# Tuning a minibinder against a DNA-binding transcriptional regulator

Target, from Candidatus Nitrosacidococcus: MLIVVYQKRKTMQLTQYTDYSIRVLIYLCIHDKQLATINEIAKSYHISRNHLGKIVHHLALSGYISTARGKGGGMRLSRSPEKIILGEVIRRTEGEIHLAECFSDLHNTCPISAFCQLKGVLYEARNSFFSVLDSYTLADIVKNECNLRCALPASTV

Starting binder, 83 residues: GIPELRRLEREINRAYHAQYDETSAFLDELERRIRAERDPARRERLRRYRRRRDDEFADVGDGMMAAYWRVEARLEAARRAAA

Structure prediction before any mutation:
């Protein structure tokens, strides 16, 4: 079963999956001098190795990171941070973002959805959300690199 | 050949996602129980248990991902040979 990350609750938060995906990309961006391991990242953010395994697999499939197996293995960005568009990452990790029940043909129980102008307004809001995100790269969100490194120290030799 | 390798790739990916869904639900339930536990000693025992299970599940997932990438490497080699 191919499972797109799907959250049945109506929430305005990005999913944990998206949050962790962006955290991995940030870590690899600021610690780019050597390969990083899942254990290293899990320790730095205090998150499950199991969840990160899934994240890393998806990011590698999506072409954002390269992985190497074996001793001295790990992962690194496979694109320049200036070429990693935040909106693209979020689209790949969130799937469809439904601001209302009527965005889903399968789950819509609203009786006025065929006539509802609010649906159109909410579509515009979602498009504006991504329009903003499309204007930022990974490089833009890590420009305070020194402070980030202090909060996320790399593993020592 | 390529069709068989693609089918194997899909099967491994499907099995990985099923294993992940099951194991993440288990870990999420443990996290809820840890937050609800009032006794500090029991809470810490639950935390250690959750970390151990997380490592075990991650090791299984890593094995599945290694198998996936071996198949992907064979697919890439087969595509190059056909070009």
């Amino acid at each position: 079963m191919l499972i797109v990350v799907y959250q049945k609750r109506k929430t305005m938060q990005l999913t944990q999956y998206t949050d962790y995906s962006i955290r991995v990309l940030i870590y690899l961006c600021i610690h780019d001098k050597q390969l990083a391991t899942i254990n290293e990242i899990a320790k730095s953010y205090h998150i499950s190795r199991n969840h990160l395994g899934k994240i890393v697999h998806h990011l590698a499939l999506s072409g954002y990171i390269s992985t190497a197996r074996g001793k001295g293995g790990g992962m690194r960005l496979s694109r320049s941070p200036e070429k990693i568009i935040l909106g693209e990452v979020i689209r790949r990790t969130e799937g469809e973002i439904h601001l209302a029940e009527c965005f889903s043909d399968l789950h819509n129980t609203c009786p006025i959805s065929a006539f509802c102008q609010l649906k159109g307004v909410l579509y515009e809001a979602r498009n504006s959300f991504f329009s903003v995100l499309d204007s930022y790269t990974l490089a833009d969100i890590v420009k305070n690199e020194c402070n980030l490194r202090c909060a996320l120290p790399a593993s020592t030799v | 050949g390529i069709p068989e390798l693609r089918r194997l790739e899909r099967e491994i990916n499907r099995a990985y996602h099923a294993q992940y869904d099951e194991t993440s639900a288990f870990l999420d339930e443990l996290e809820r129980r840890i937050r609800a536990e009032r006794d500090p000693a029991r809470r810490e025992r639950l935390r250690r248990y959750r970390r151990r299970r997380d490592d075990e599940f991650a090791d299984v997932g890593d094995g599945m991902m290694a198998a996936y990438w071996r198949v992907e490497a064979r697919l890439e080699a087969a595509r190059r040979a056909a070009a």

The site centred on a helical stretch of the target bearing Arg49, Asn50, His51, Lys54, His57 and Leu61, with Ser48 in an adjoining loop. Two binder helices lay against it. Every structure and binding outcome here was computed, and nothing was measured.

Each trial was compared with the best design so far, called the working design.

## 1. Thr23 to Leu and Phe57 to Leu

Binder Thr23 hydrogen-bonded to target Asn50, which binder Phe57 only grazed. With both leucines, the complex was predicted to be far less stable, and no reliable pose emerged. Leucine cannot supply that hydrogen bond, though losing the aromatic ring may also have mattered.

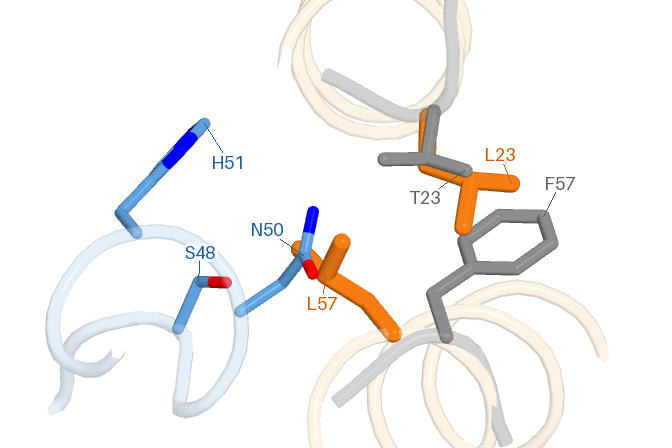
Thr23 to Leu and Phe57 to Leu overlaid on the earlier pose near target Ser48, Asn50 and His51, with old side chains gray, new ones orange and target residues blue. In every panel, a dashed line is a polar contact in that particular model; the text counts only contacts that most of the models share.

## 2. Ala66 to Pro

Ala66, in the binder's second helix, had no steady target contact. This variant greatly reduced predicted binding and could not be placed confidently. Proline lacks the backbone NH a helix needs, so it probably distorted the segment carrying binder Met65, Tyr68 and Trp69.

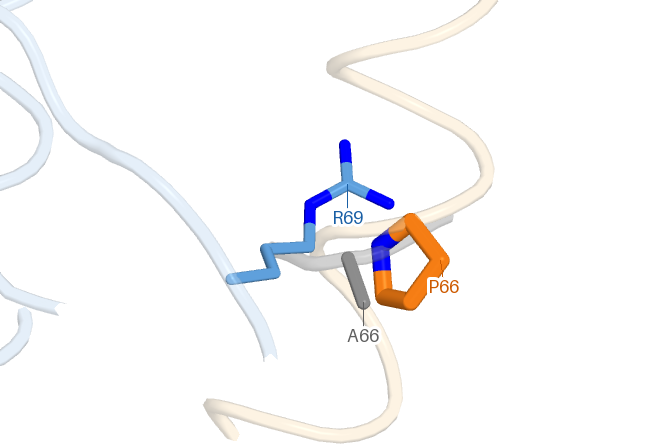
Ala66 to Pro, near target Arg69.

## 3. Tyr16 to Asp and Tyr68 to Asn

Binder Tyr16 lay against target Lys54 and His57 and hydrogen-bonded to the Lys54 backbone, while binder Tyr68 covered target His57 and Leu61. With both mutations applied, modelled contact weakened sharply, leaving no trustworthy pose. Two short polar side chains probably could not cover the same surface.

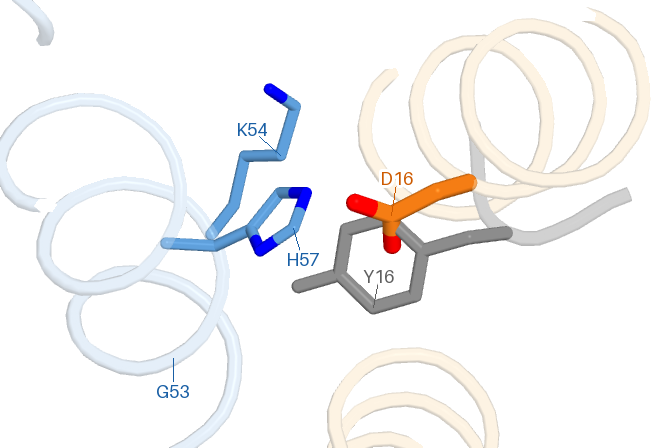
Tyr16 to Asp, with target Gly53, Lys54 and His57.

## 4. Tyr20 to Glu

Binder Tyr20 rested on target Asn50, His51 and Lys54, hydrogen-bonding to His51. With glutamate, the complex was expected to be much less stable, and its arrangement was uncertain. Despite the nearby lysine, burying a carboxylate here may have been too costly.

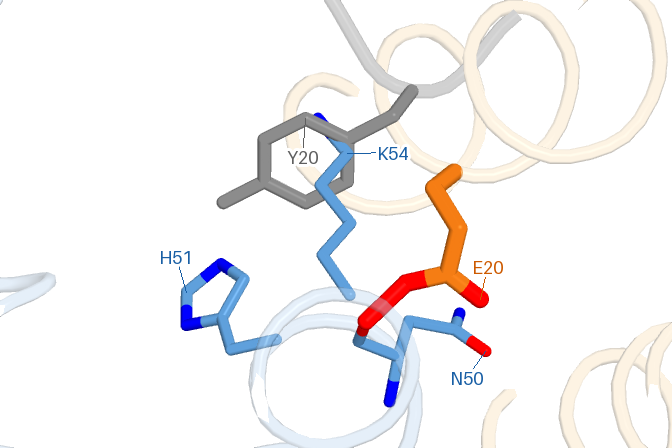
Tyr20 to Glu, with target Asn50, His51 and Lys54.

## 5. Asp55 to Ala

Binder Asp55 formed a salt bridge with target Arg49. The variant plainly reduced computed binding. Alanine only brushed the arginine, and binder Ala58 left target Asn50. Binder Tyr16 gained a hydrogen bond to the target Gly53 backbone, apparently too little to offset the lost charge pair.

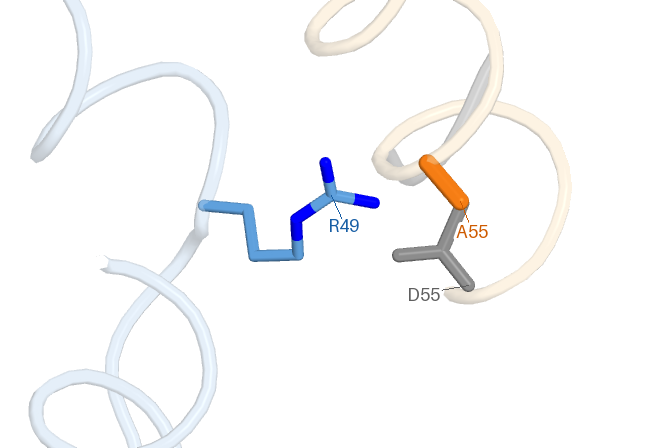
Asp55 to Ala, beside target Arg49.

## 6. Ala41 to Arg and Arg50 to Tyr

Neither position, both in the binder's second helix, touched the target steadily. With the pair applied, predicted contact strengthened, and both joined the working design.

Binder Arg41 stayed clear of the target, binder Tyr50 just reached target Ser48, and binder Trp69 lost contact with target Leu61. These contacts do not explain the gain, and neither mutation was tested alone.

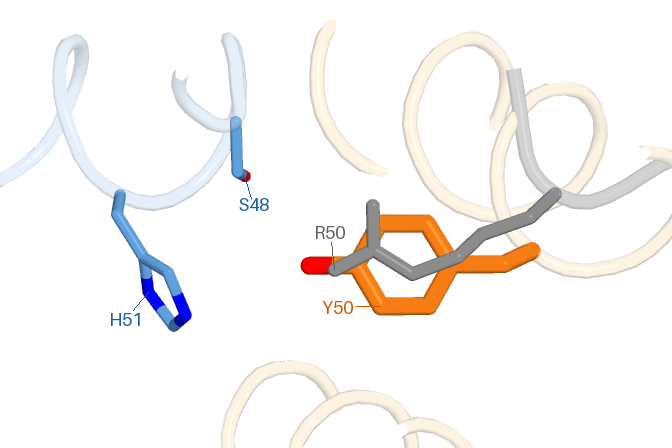
Arg50 to Tyr, near target Ser48 and His51.

## 7. Asp54 to Met and Asp55 to Gln

Binder Asp54 hydrogen-bonded to target Ser48 and the backbone of Arg49 and Asn50, while binder Asp55 paired with that arginine. With both replaced, the modelled complex was far less stable and had no dependable pose. A carboxylate suits the exposed backbone NH groups at the start of a helix, so the pair probably removed such an anchor along with a salt bridge.

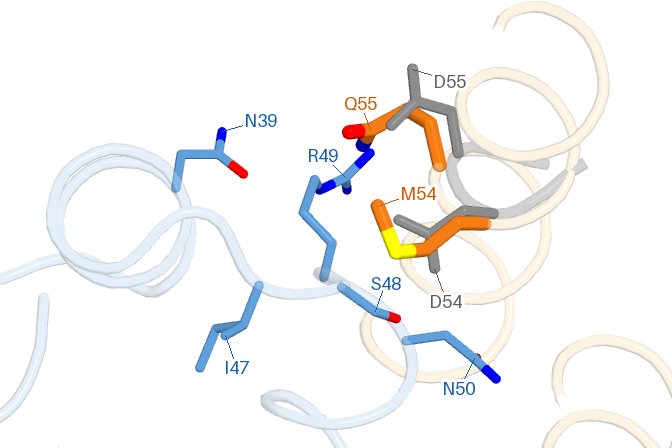
Asp54 to Met and Asp55 to Gln, overlaid on the earlier pose near target Ser48, Arg49 and Asn50.

## 8. Asp54 to Leu and Asp62 to Tyr

Binder Asp54 held the target's Ser48 to Asn50 stretch, and binder Asp62 made another salt bridge to target Arg49. This variant cut predicted binding severely, with no convincing placement. Leucine's side chain cannot accept hydrogen bonds and tyrosine is uncharged, so either could have contributed.

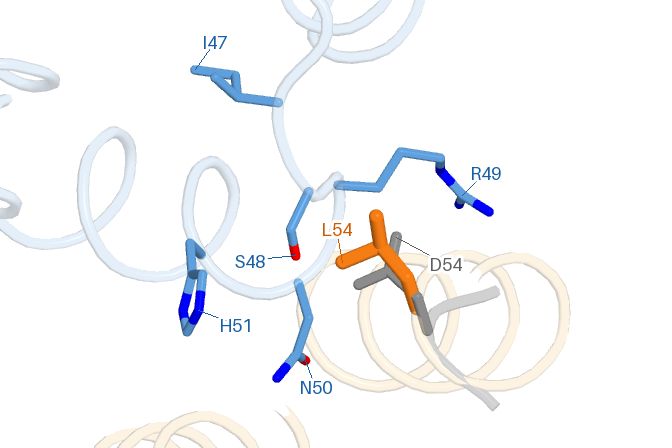
Asp54 to Leu, overlaid on the earlier pose near target Ser48, Arg49 and Asn50.

## 9. Met65 to Leu

Binder Met65 sat against target Gly53 and His57. With leucine there, contact was expected to strengthen, and the mutation was carried forward.

Leu65 touched only His57, but binder Trp69 now packed against target His57 and Leu61, and binder Asp54 against target Arg49. The shorter, less flexible side chain may have let the helix settle more snugly.

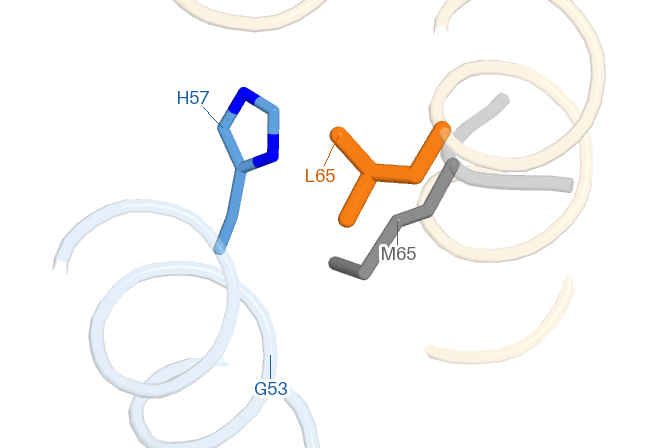
Met65 to Leu, with target Gly53 and His57.

## 10. Tyr16 to Gln

Binder Tyr16 lay along target Lys54 and hydrogen-bonded to its backbone. With glutamine, the complex was predicted to be far less stable.

Gln16 hydrogen-bonded to target His57 instead, and the binder shifted. Despite new contacts, including a salt bridge from binder Asp21 to target Lys54, binder His17 left that lysine and binder Tyr20 lost target Asn50 and its hydrogen bond to His51. The ring at 16 probably helped keep the helix in register.

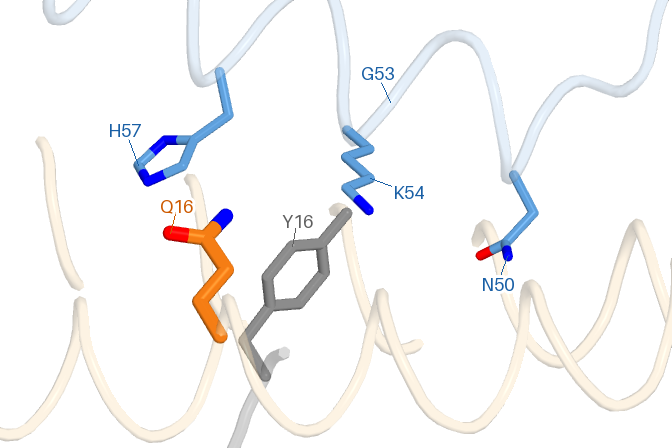
Tyr16 to Gln, with target Gly53, Lys54 and His57.

## 11. Tyr16 to Asp and His17 to Thr

Both binder residues leaned on target Lys54, Tyr16 also bonding to its backbone. The variant greatly reduced modelled binding and gave no reliable pose. Thr17's share is unknown, but the result fitted the idea that small polar residues cannot replace Tyr16.

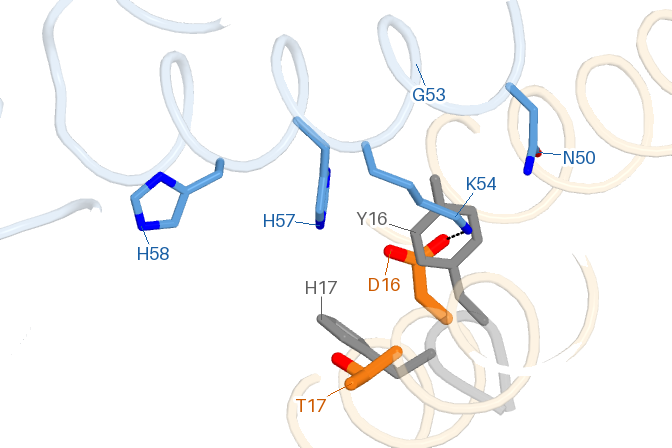
Tyr16 to Asp and His17 to Thr, with target Lys54, His57 and His58.

## 12. Tyr20 to His

Binder Tyr20 still spanned target Asn50, His51 and Lys54. With histidine, predicted contact persisted about unchanged, and the working design kept tyrosine.

His20 packed against His51 and Lys54 without the hydrogen bond, while binder Ser24 and Leu27 also reached target His51. Unlike glutamate, a mostly neutral ring apparently preserved enough packing.

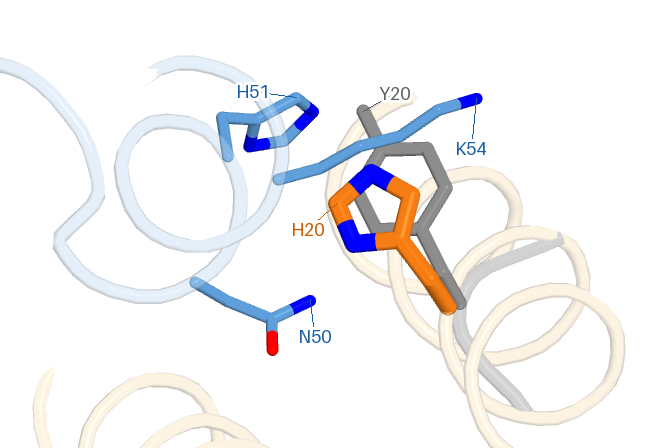
Tyr20 to His, with target Asn50, His51 and Lys54.

## 13. His17 to Asp and Tyr20 to Met

Binder His17 touched target Lys54, and binder Tyr20 covered Asn50, His51 and Lys54, hydrogen-bonding to His51. With both mutations, the complex was computed to be more stable, and both entered the working design.

Asp17 kept the Lys54 contact and hydrogen-bonded to target His58, while Met20 lay on Asn50 and Lys54. Binder Asp21 gained a salt bridge to Lys54, and binder Ser24 and Tyr16 hydrogen-bonded to target Asn50 and the Gly53 backbone respectively. Binder Ala58 and Trp69 lost some packing. An acid near basic residues and a flexible neighbour may together have improved the fit, but neither was isolated.

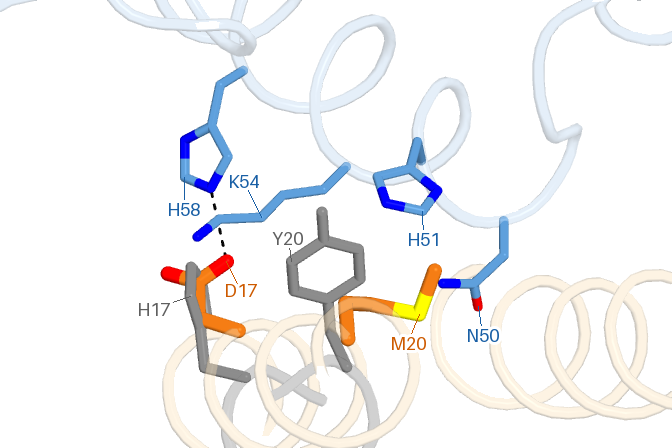
His17 to Asp and Tyr20 to Met, with target Asn50, His51, Lys54 and His58.

## 14. Thr23 to Asn

Binder Thr23 hydrogen-bonded to target Asn50. The variant did essentially nothing to predicted binding and was not kept. Asn23 retained the bond and added some packing, suggesting that either small polar residue could serve.

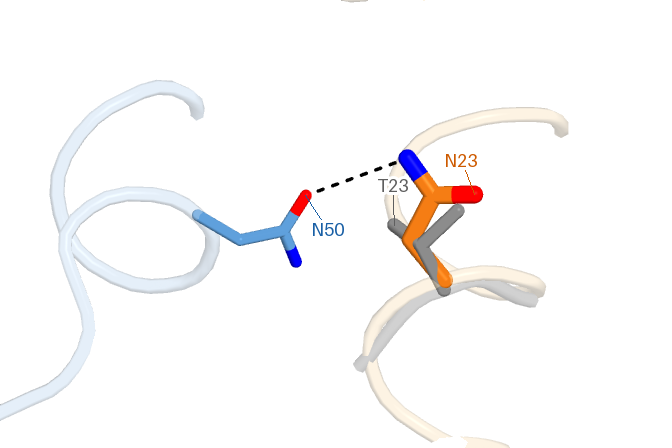
Thr23 to Asn, beside target Asn50.

## 15. Glu9 to Arg

Glu9, in the binder's first helix, had no steady target contact. With the charge reversed, modelled contact stayed much the same, so Glu9 remained. Arginine made no lasting contact either, which probably explains the indifference.

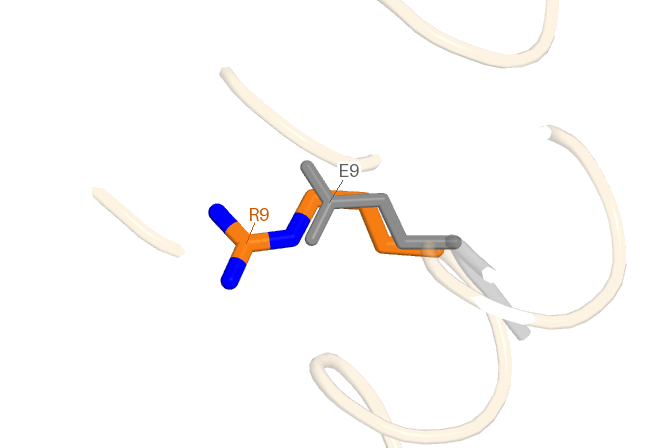
Glu9 to Arg, with no target residue close enough to draw.

## 16. Tyr68 to Trp

Binder Tyr68 covered target His57 and Leu61. With tryptophan, the complex was expected to be about as stable as before, and tyrosine stayed. The larger ring touched the same two residues, apparently finding nothing more to grip.

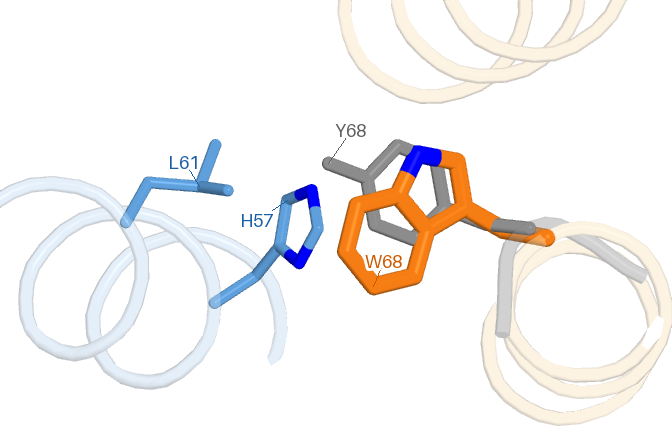
Tyr68 to Trp, with target His57 and Leu61.

## 17. Asn13 to Gln and Met20 to His

Binder Asn13 hydrogen-bonded to target His57, and binder Met20 lay on target Asn50 and Lys54. This variant left predicted binding essentially unchanged and was not adopted.

Gln13 kept the hydrogen bond, while His20 touched only Lys54. Binder Trp69 gained contacts with target His57 as binder Tyr16 and Asp17 lost some of theirs, so gains and losses may have cancelled.

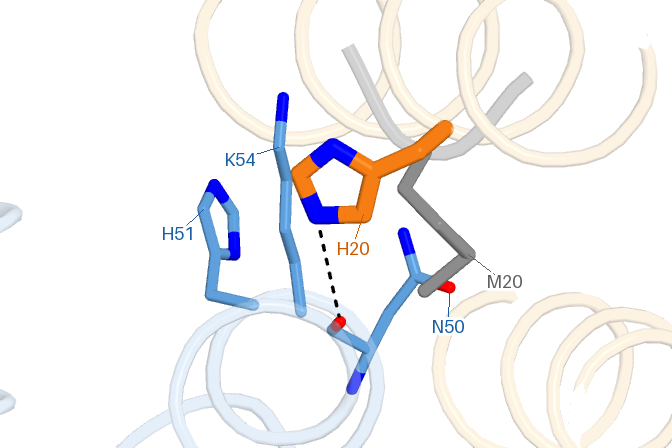
Met20 to His, with target Asn50, His51 and Lys54.

## What this target wants

The best design came from trial 13 and carried His17 to Asp, Tyr20 to Met, Ala41 to Arg, Arg50 to Tyr and Met65 to Leu. It was predicted to bind far better than the start, with a confidently modelled interface.

Final binder: GIPELRRLEREINRAYDAQMDETSAFLDELERRIRAERDPRRRERLRRYYRRRDDEFADVGDGMLAAYWRVEARLEAARRAAA

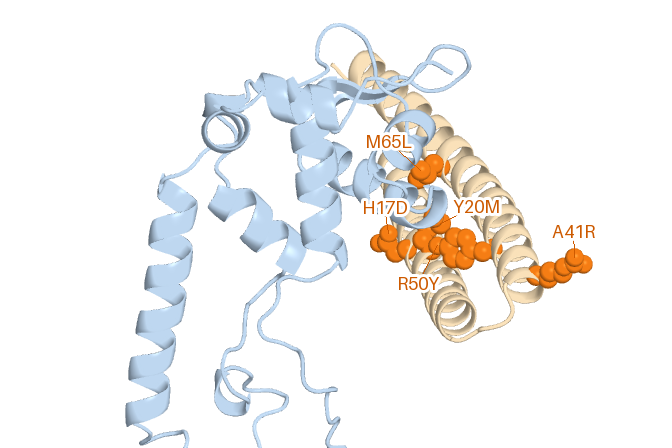
The final complex, target pale blue and binder pale orange, with side chains that differ from the start as orange spheres.

The predictions favored an acidic cluster around target Arg49: binder Asp54 bonding to Ser48 and the nearby backbone, with Asp55, Asp59 and Asp62 forming salt bridges. Only Asp55 was tested alone, but every variant that stripped charge from this cluster fared worse.

Around target Lys54, they favored tyrosine at binder position 16 and an uncharged packing residue at 20, best seen as methionine paired with Asp17. Binder Asp17 and Asp21 supplied flanking acids. Target Asn50 suited a small hydrogen-bonding partner at binder position 23, while the target's His57 and Leu61 patch suited leucine at 65 and tyrosine or tryptophan at 68.

The changes to avoid, on these predictions, were small polar residues at binder position 16, glutamate at 20, loss of the acids facing target Arg49, and proline within the contacting helix.